Design review: an antibody Fv against a fibronectin type III domain-containing protein

The target is a fibronectin type III domain-containing protein from Natrinema zhouii, shown here as what may be a single domain.

Target sequence: MNDNNSEGEFTLHRDGSQIATLDFSETQYTDTGTTADGEKYDYTLERDTGDATASSGVSSAMTELPAPTSLSADAVSTTEVDLSWTATHNNGDTRVEYRESDAGSWTTFSTISRNTEAETVTGLLNGEQYDARVVAQTDHTETEDQ

Starting design, with residues counted sequentially along each chain: VH: QVQLQESGPGLVKPSETLSLTCTVSGGSINIGTYPLGWIRQPPGKGLEWIGSIYFLRRTSYNPSLKSRVTISVDTSKNQFSLKMNSMTAADTAVYYCARYGDNDGGIVSVFGGGYFDYWGQGTLVTVSS VL: QSALTQPPSVSGAPGQRVAISCTGSSANIGVKGRVHWYQQLPRTAPKLLIYGTNKRPSGVPDRFSGSQSGTSASLVITGLQPEDEADYFCQSFDLSLLGDVFGTGTKVTVL

Computed backbone of the complex, before any changes:
């Protein structure tokens, strides 16, 4: 924050666009204009005294990325499972993953639209148990079903 | 708190059909999130899984009982049911309804493997001639 | 009839440690099927004690713990209390049956 040793206003900018005007006595601001889940926003303060403009360094914040909820599985055969869930995020897409039970890493089966709430996982090996999950993702973050 | 309560006849004649109903209170039936099952316990003996009902009303039954068991759900009455044909003395047991618990941290076991988080009190069914 | 095998009984004095084994097969515990445990007090319904092999529901004391390895699982009770006298059952999913299987049950006696 730039030093304000006289009267003046601060302007708050999000991604280079002004979103508010603050006086020097204000110490916090809640940005309600950010609606995309799991998105990064860069903020600067500018102080304008009429003669000069000074700018803060960039501070970044990220909105929450709601995870999909209520994941369930219904084995259609010994090699296929129907998954269903509730989609919760308004940005990005959904990754469907599986693994042999308790394996250390996940295999991506598909990446699908954020609005999709079901997927059939195929090609599983007969006689093996698997875990599955669905993961919300954007370019900046990801969350798995809780 | 979710509660389960079995109801039905305590005495059944050999060869007749047992019908039991489990009434859920303190919450709604949602087999998409919480599948439902029936388990029985002969007096002085262990637990035997009878069958379960999952989302889309898909059922899975103990293979030794499958030919004579039907499990169904009536969401408008918040109830689910067990029907077992051709009862014999070997079917004398306490019958429990139970609900599977929620997924473990957003990870599901693909072919089953849930735990039962709520159990009914159980109802004794005696099969006698 | 497939069942998970448990010892019929174990006993211990108050304050002691007891362990209950649950032995399965390559079709259930051996495919890393998670193991659940239930406590059944006399004349009552079973109650969930351990789920997901080693997790305790709210209200279950930390003196109860679970583990699994290979085709077997174990429930351990430390600091045995008189109220722990009950029957204990393990449970897993069996891929060959496509269904749940319970253990044969273990009676814990507190001396």
């Amino acid at each position: 924050m730039n030093d304000n040793n006289s009267e003046g206003e601060f302007t708050l900018h999000r991604d280079g666009s002004q979103i508010a005007t603050l006086d020097f006595s204000e110490t916090q601001y809640t940005d309600t204009g950010t609606t995309a889940d799991g998105e990064k926003y860069d903020y600067t303060l500018e102080r304008d005294t009429g003669d000069a403009t000074a700018s803060s360094g960039v501070s970044s914040a990220m909105t929450e990325l709601p995870a999909p909820t209520s994941l369930s599985a219904d084995a259609v055969s010994t090699t296929e499972v129907d998954l269903s869930w509730t989609a919760t995020h308004n940005n990005g897409d959904t990754r469907v993953e599986y693994r042999e039970s308790d394996a250390g890493s996940w295999t991506t089966f598909s990446t699908i639209s954020r609005n999709t709430e079901a997927e059939t996982v195929t090609g599983l090996l007969n006689g093996e148990q698997y875990d599955a999950r669905v993961v919300a993702q954007t370019d900046h973050t990801e969350t798995e079903d809780q | 708190q979710v509660q389960l309560q079995e109801s039905g006849p305590g005495l059944v004649k050999p060869s007749e059909t047992l019908s039991l109903t489990c009434t859920v209170s303190g919450g709604s039936i949602n087999i998409g999130t919480y599948p439902l099952g029936w388990i029985r316990q002969p007096p002085g003996k262990g637990l035997e899984w009878i069958g379960s009902i999952y989302f889309l009303r898909r059922t899975s039954y103990n293979p030794s009982l499958k030919s004579r068991v039907t499990i169904s759900v009536d969401t408008s009455k918040n109830q689910f049911s067990l029907k077992m044909n051709s009862m014999t003395a070997a079917d004398t047991a306490v019958y429990y309804c139970a609900r599977y618990g929620d997924n473990d941290g957003g990870i599901v076991s693909v072919f089953g493997g849930g735990y039962f988080d709520y159990w009914g009190q159980g109802t004794l069914v005696t099969v006698s001639s | 009839q497939s069942a998970l095998t448990q010892p019929p009984s174990v006993s211990g004095a108050p304050g002691q440690r007891v362990a209950i084994s649950c032995t399965g097969s390559s079709a259930n515990i051996g495919v890393k099927g998670r193991v659940h445990w239930y406590q059944q007090l006399p004349r009552t319904a079973p109650k969930l004690l351990i789920y997901g092999t080693n997790k305790r529901p709210s209200g279950v004391p930390d003196r109860f713990s679970g583990s699994q390895s290979g085709t077997s699982a174990s429930l351990v009770i430390t600091g045995l209390q008189p109220e722990d006298e009950a029957d204990y059952f393990c449970q897993s999913f069996d891929l060959s049956l496509l269904g749940d299987v319970f253990g044969t049950g273990t009676k814990v006696t507190v001396l």

The structures are computed, and so are the verdicts on binding, which are drawn from the modelled interfaces; nothing here has been measured.

The first mutant carries valine in place of VH Ile107, in CDR-H3. In the parent, which is the starting design, Ile107 packs against Trp106 and Asp131 of the target. The way I see it, this change is a predicted loss for binding, and the parent stays. The model does not settle the new side chain, so its contacts can't be read. Valine is just as nonpolar but slightly smaller, so it probably covers Trp106 less well in this setting.

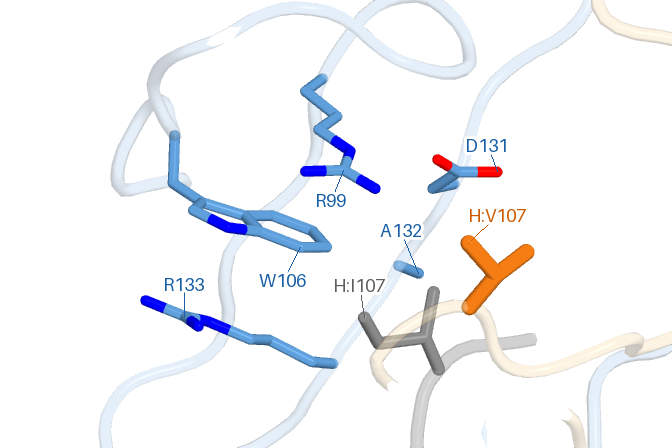
Valine in place of VH Ile107, laid onto the parent's pose, near target Trp106, Asp131 and Arg133, with the old side chain gray, the new one orange and the target blue. These views use one predicted model apiece and draw its polar contacts as dashes; the discussion ignores those that don't recur across predictions.

The next mutant has phenylalanine in place of VH Val110, also in CDR-H3. Val110 sits against target Val81, Tyr130 and Asp131, and its backbone pairs with the backbone of Tyr130. The change appears detrimental to predicted binding, so the parent is kept. No reliable placement emerges for the new ring. It is much bulkier than valine, and a likely reading is that the space here does not suit it.

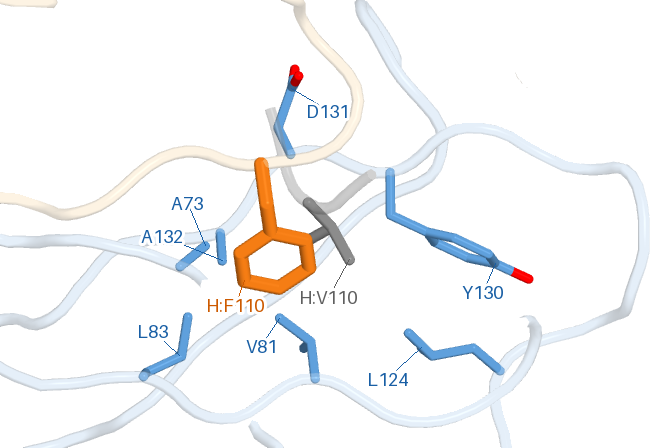
Phenylalanine in place of VH Val110, laid onto the parent's pose, with target Val81, Leu124, Tyr130 and Ala132.

Three changes come together in the following mutant: serine in place of VH Gly32 in CDR-H1, proline in place of VH Gly105 in CDR-H3, and tyrosine in place of VL Leu95 in CDR-L3. The backbone of Gly32 hydrogen-bonds to target Ser72, Gly105 only grazes Glu144, Asp145 and Gln146, and Leu95 packs on Gly127, Glu128 and Gln129. The trio is likely, relative to the parent, detrimental to binding the target, as far as the prediction goes, and it is dropped. None of the three new residues is placed with confidence, and nothing here separates their effects. Proline's rigidity could disturb the loop, but that is only one possibility.

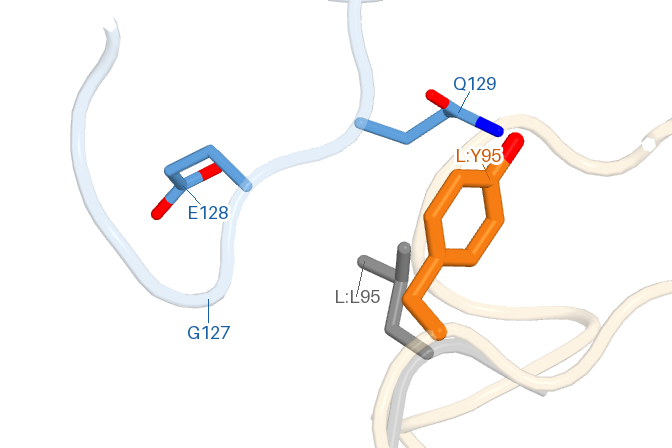
Tyrosine in place of VL Leu95, laid onto the parent's pose, with target Gly127, Glu128 and Gln129.

Next comes isoleucine in place of VL Arg34, in CDR-L1. The arginine forms a salt bridge with target Asp102, although it also lies close to the like-charged Arg99. Isoleucine in place of Arg34, predicted call: worse. The parent carries on unchanged. The isoleucine has no dependable position in the model, but it has no charge and so cannot replace the salt bridge, which probably outweighs any relief from Arg99.

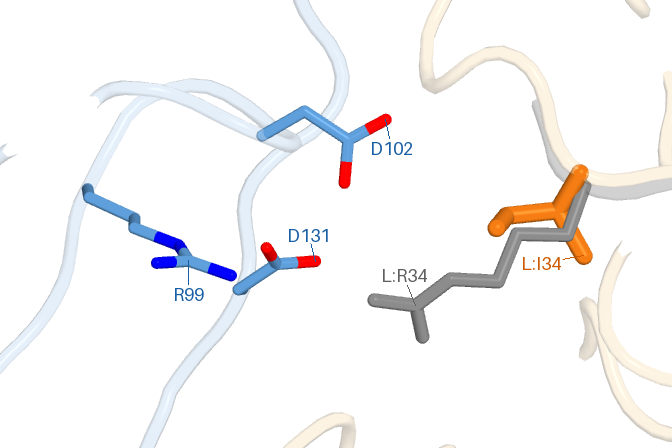
Isoleucine in place of VL Arg34, laid onto the parent's pose, with target Arg99, Asp102 and Asp131.

Another mutant returns to CDR-H1, with lysine in place of VH Gly32, the residue whose backbone bonds to target Ser72. Under this change, predicted binding to the target is far better, and the mutant becomes the parent. Lys32 now packs on target Ser84. Elsewhere, VH Phe55 loses its packing on Asp74 and Asp82, and the backbone of VH Gly112 loses its hydrogen bond to Gln129. The contacts therefore do not explain so large a gain.

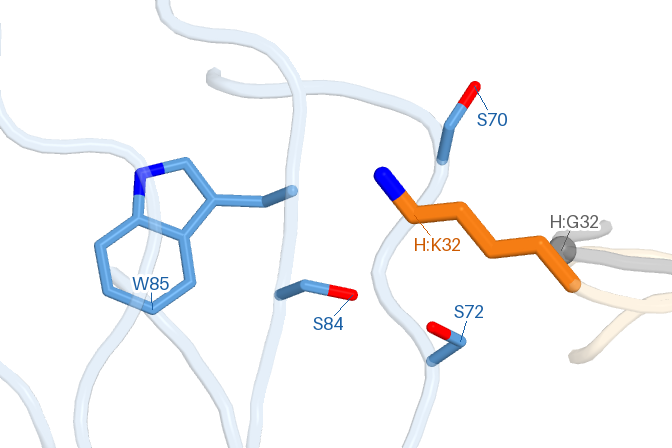
Lysine in place of VH Gly32, with target Ser70, Ser72, Ser84 and Trp85.

Two CDR-H3 changes follow as a pair: threonine in place of VH Ile107 and proline in place of VH Ser109. Ile107 still packs on target Trp106 and Asp131, while Ser109 makes only marginal contact with Ala73, Gln129, Tyr130 and Asp131. The way I see it, the pair is a large predicted loss for binding, and the parent holds. Neither residue gets a trustworthy placement. Threonine is more polar than isoleucine and probably suits the face of Trp106 less, but the proline may be equally to blame.

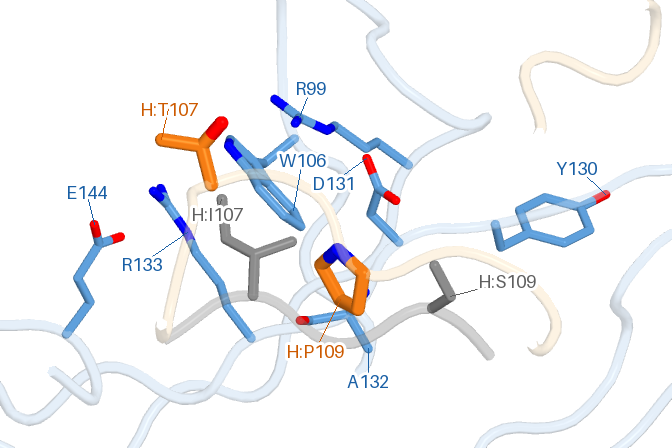
Threonine in place of VH Ile107 and proline in place of VH Ser109, laid onto the parent's pose, with target Trp106, Tyr130 and Asp131.

A triple mutant puts arginine in place of VH Lys32, leucine in place of VH Val110 and asparagine in place of VH Gly114. In the parent, Lys32 packs on target Ser84, Val110 packs on Val81 and Tyr130 while pairing with the backbone of Tyr130, and Gly114 has no steady contact. Together the changes appear inconsequential for predicted binding, and the parent is retained. Arg32 gains a salt bridge with target Glu117, its side chain hydrogen-bonds to the backbone of Trp85, and its own backbone bonds to Ser72. Leu110 spreads over Val81, Leu83, Leu124, Tyr130 and Ala132, keeping the backbone pairing. Asn114 touches nothing steadily. Against this, VL Arg34 loses a salt bridge with Asp131. More contacts do not bring a better verdict here.

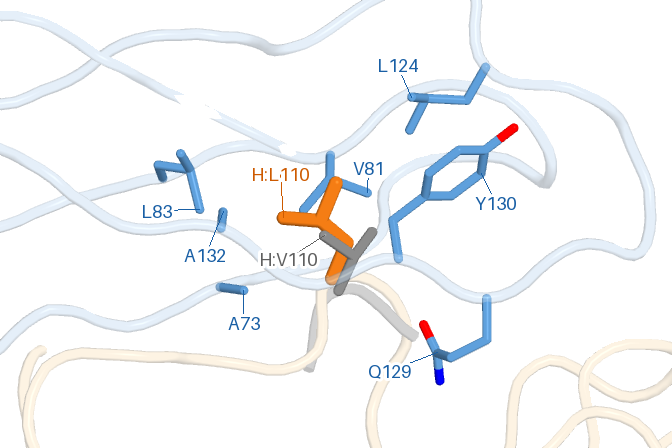
Leucine in place of VH Val110 within the triple mutant, with target Val81, Leu83, Leu124, Tyr130 and Ala132.

Leucine in place of VH Val110 is then tried alone, against the same valine contacts with target Val81 and Tyr130. It is likely, relative to the parent, strongly detrimental to binding the target, by the same kind of prediction, and it is not carried forward. The new side chain is not reliably placed. Leucine is at least as greasy as valine, so shape probably matters as well as hydrophobicity. Since the triple mutant held level, Arg32, Asn114 or both may have offset this leucine.

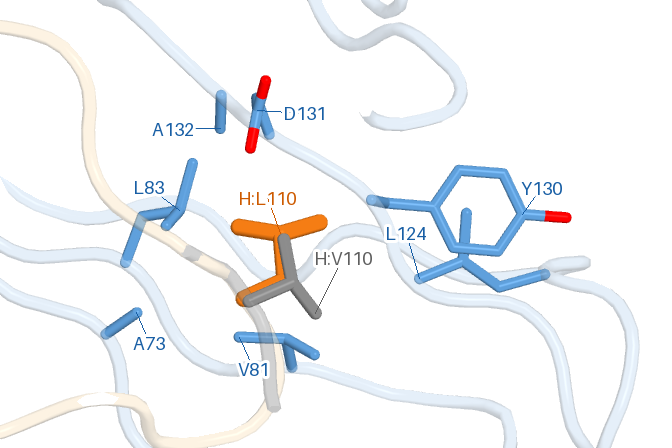
Leucine in place of VH Val110 as a single change, with target Val81, Leu124, Tyr130 and Asp131.

The next mutant combines glycine in place of VH Arg57 in CDR-H2 with alanine in place of VL Val31 and glycine in place of VL Lys32, both in CDR-L1. Arg57 has no steady target contact, Val31 packs on target Gln129, and VL Lys32 packs on Ser101. All three together, predicted call: better. This mutant is the new parent. Ala31 now pairs with Gln129 backbone to backbone, and the backbone of VL Gly32 hydrogen-bonds to Ser101. VH Lys32 gains a hydrogen bond to Ser84, and VH Phe55 packs on Asp74 and Ser84. Smaller light-chain residues plausibly let the loop's backbone come closer, though the gain belongs to the set.

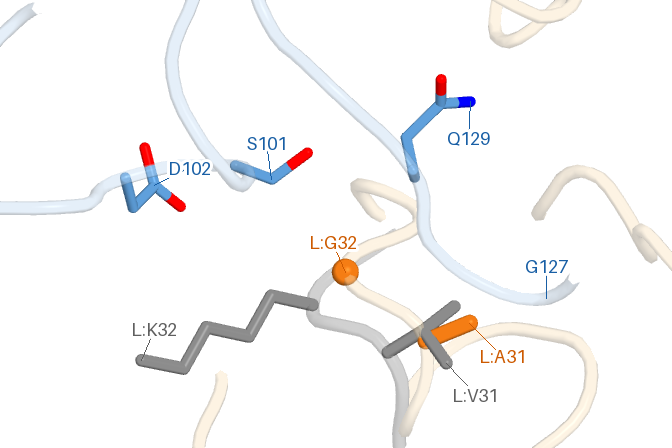
Alanine in place of VL Val31 and glycine in place of VL Lys32, with target Ser101, Asp102, Gly127 and Gln129.

Leucine in place of VH Arg58, in CDR-H2, is paired with asparagine in place of VH Asp104, in CDR-H3. Arg58 forms salt bridges with target Asp74 and Asp82, packs on Asp74 and Val76, and hydrogen-bonds through its side chain to the backbone of Ala75. Asp104 has no steady contact. Under these changes, predicted binding to the target is far worse, and the parent remains. Neither new residue is confidently positioned. Leucine cannot carry the positive charge that faces the two aspartates, which is the likelier cause, though the pair was not split.

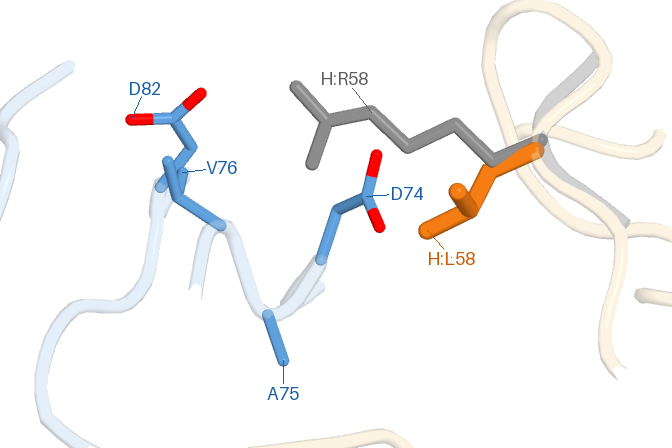
Leucine in place of VH Arg58, laid onto the parent's pose, with target Asp74, Ala75, Val76 and Asp82.

Methionine in place of VH Val108, in CDR-H3, comes with glutamine in place of VL Ala31. Val108 packs on target Leu71, Ala73 and Ala132 and pairs with the backbone of Ala132; Ala31 has its backbone pairing with Gln129. The way I see it, this pair is a large predicted loss for binding, and the parent stands. The model gives no firm position for either residue. Both replacements are larger than what they replace, so crowding is a reasonable guess, but which one matters more is unknown.

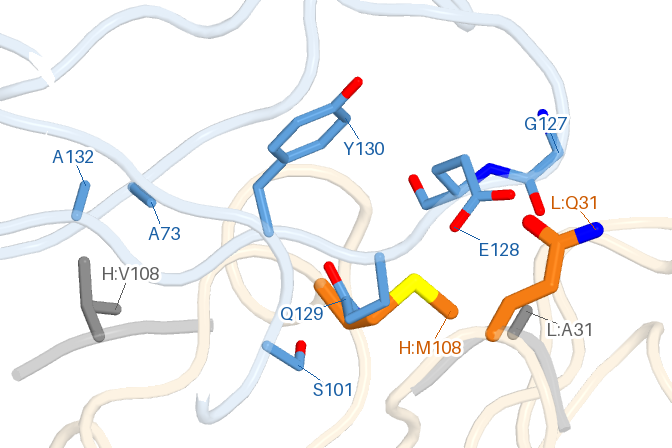
Methionine in place of VH Val108 and glutamine in place of VL Ala31, laid onto the parent's pose, with target Ala73, Gln129 and Ala132.

Valine in place of VH Ile107 returns, now alongside methionine in place of VH Val110. Ile107 packs on target Trp106 and Asp131. Val110 packs on Val81, Tyr130 and Ala132, with backbone hydrogen bonds to Gln129 and Tyr130. The pair appears beneficial to predicted binding and becomes the parent. Val107 keeps both of the isoleucine's contacts. Met110 keeps the backbone bonds and adds Val121, Leu124 and Asp131 to its packing, while VH Phe111 gains Val81. VH Lys32 loses its hydrogen bond to Ser84, and VH Phe55 its packing on Asp74 and Ser84. Methionine's long, flexible, nonpolar chain probably helps it cover more of this surface.

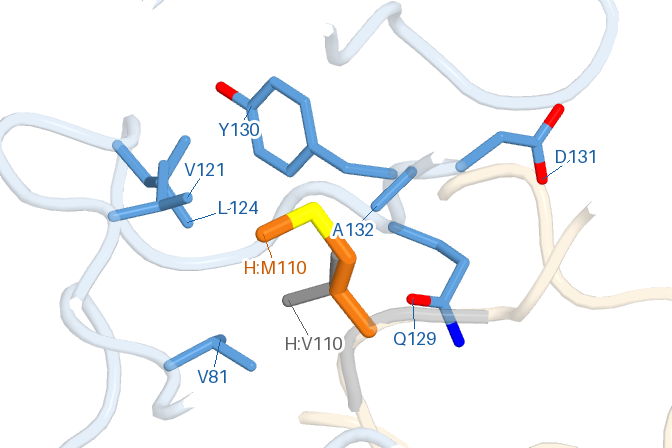
Methionine in place of VH Val110, with target Val81, Val121, Leu124, Tyr130 and Asp131.

Arginine in place of VH Gly114, late in CDR-H3, is tested alone. The glycine has no steady target contact. The change is likely, relative to the parent, neutral for binding the target in this prediction, and it is not adopted. Arg114 makes no steady contact either, which fits the flat result.

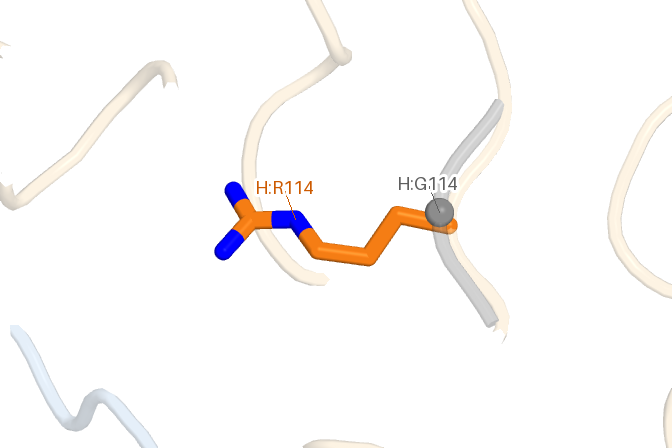
Arginine in place of VH Gly114, with no target residue close enough to be drawn.

Arginine in place of VH Val107 is combined with isoleucine in place of VH Ser109. Val107 packs on target Trp106 and Asp131, and Ser109 makes only light contact with Ala73, Gln129, Tyr130 and Asp131. The two together, predicted call: much worse. The parent is unchanged. Neither side chain has a dependable pose. Arginine brings charge and bulk to a spot held by a small nonpolar residue, a plausible problem even with Asp131 nearby, but the isoleucine may share the blame.

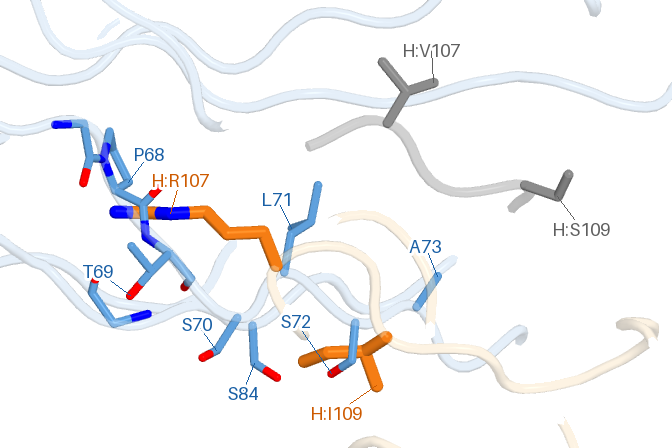
Arginine in place of VH Val107 and isoleucine in place of VH Ser109, laid onto the parent's pose, with target Leu71, Ala73 and Ser84 among the residues drawn.

Leucine in place of VH Phe111 is a single change in CDR-H3. The phenylalanine packs on target Ala75, Thr78, Thr79, Val81, Leu124 and Tyr130, and its backbone hydrogen-bonds to Gln129. Under this change, predicted binding to the target is far worse, and the parent is kept. The leucine is not placed with confidence. It is nonpolar too, but lacks the broad aromatic ring, which probably accounts for much of that coverage.

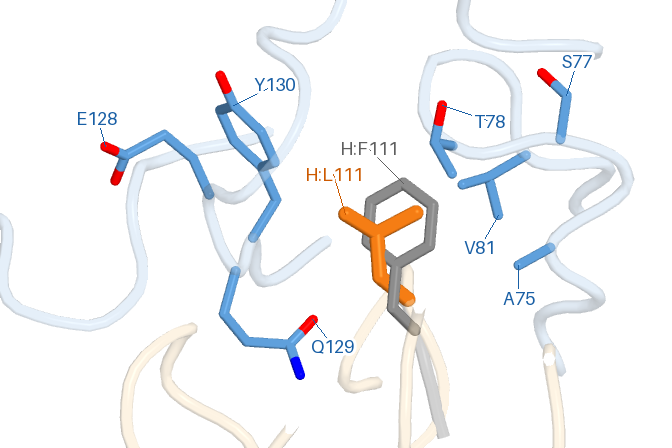
Leucine in place of VH Phe111, with target Ala75, Thr78, Val81, Gln129 and Tyr130.

The best design is therefore the mutant that brought in Val107 and Met110. It also carries VH Lys32 and Gly57 and VL Ala31 and Gly32, and is predicted to bind far better than the starting design.

Final design: VH: QVQLQESGPGLVKPSETLSLTCTVSGGSINIKTYPLGWIRQPPGKGLEWIGSIYFLGRTSYNPSLKSRVTISVDTSKNQFSLKMNSMTAADTAVYYCARYGDNDGGVVSMFGGGYFDYWGQGTLVTVSS VL: QSALTQPPSVSGAPGQRVAISCTGSSANIGAGGRVHWYQQLPRTAPKLLIYGTNKRPSGVPDRFSGSQSGTSASLVITGLQPEDEADYFCQSFDLSLLGDVFGTGTKVTVL

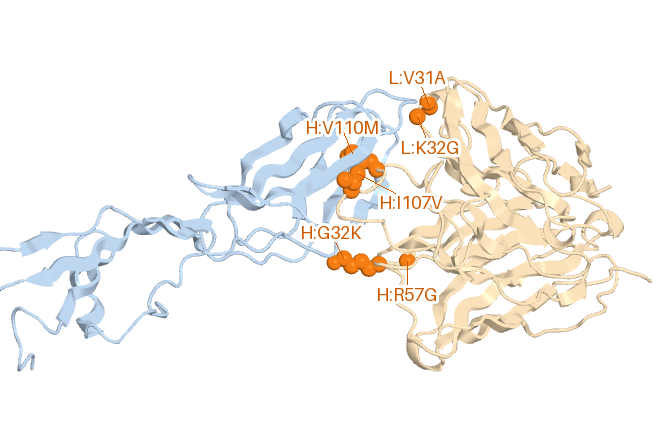
The whole final complex, with the target pale blue, the binder pale orange and the side chains that differ from the start shown as orange spheres.

What the predictions favor is a nonpolar CDR-H3 lying along the target, with VH residues 108, 110 and 111 also holding its backbone at Ala132, Tyr130 and Gln129. Position 111 wants phenylalanine; leucine alone costs a great deal. Position 110 does best with methionine, seen only together with Val107, while phenylalanine and leucine each lose as single changes. Position 107 favors a small nonpolar residue, but valine lost alone beside Val110 and gained beside Met110, so the two are best chosen together. Val108 and Ser109 are best left alone, although their replacements were tested only in pairs.

Positive charge is favored where the target offers aspartates: VL Arg34 for Asp102 and Asp131, and VH Arg58 for Asp74, the latter supported only by a paired change. Lysine at VH 32 gives a large predicted gain by itself, for reasons the contacts leave open. In CDR-L1, small residues at VL 31 and 32 seem to suit backbone bonding to Gln129 and Ser101. VL Leu95 and Leu98 supply nonpolar contact at Gly127 to Gln129 and at Thr78; tyrosine at 95 was seen only in a losing trio, and 98 was never varied. VH 114 looks free to change, but offers little to gain. The main things to avoid are removing the charge at VL Arg34, trimming the ring at VH 111, and judging a CDR-H3 residue by greasiness alone.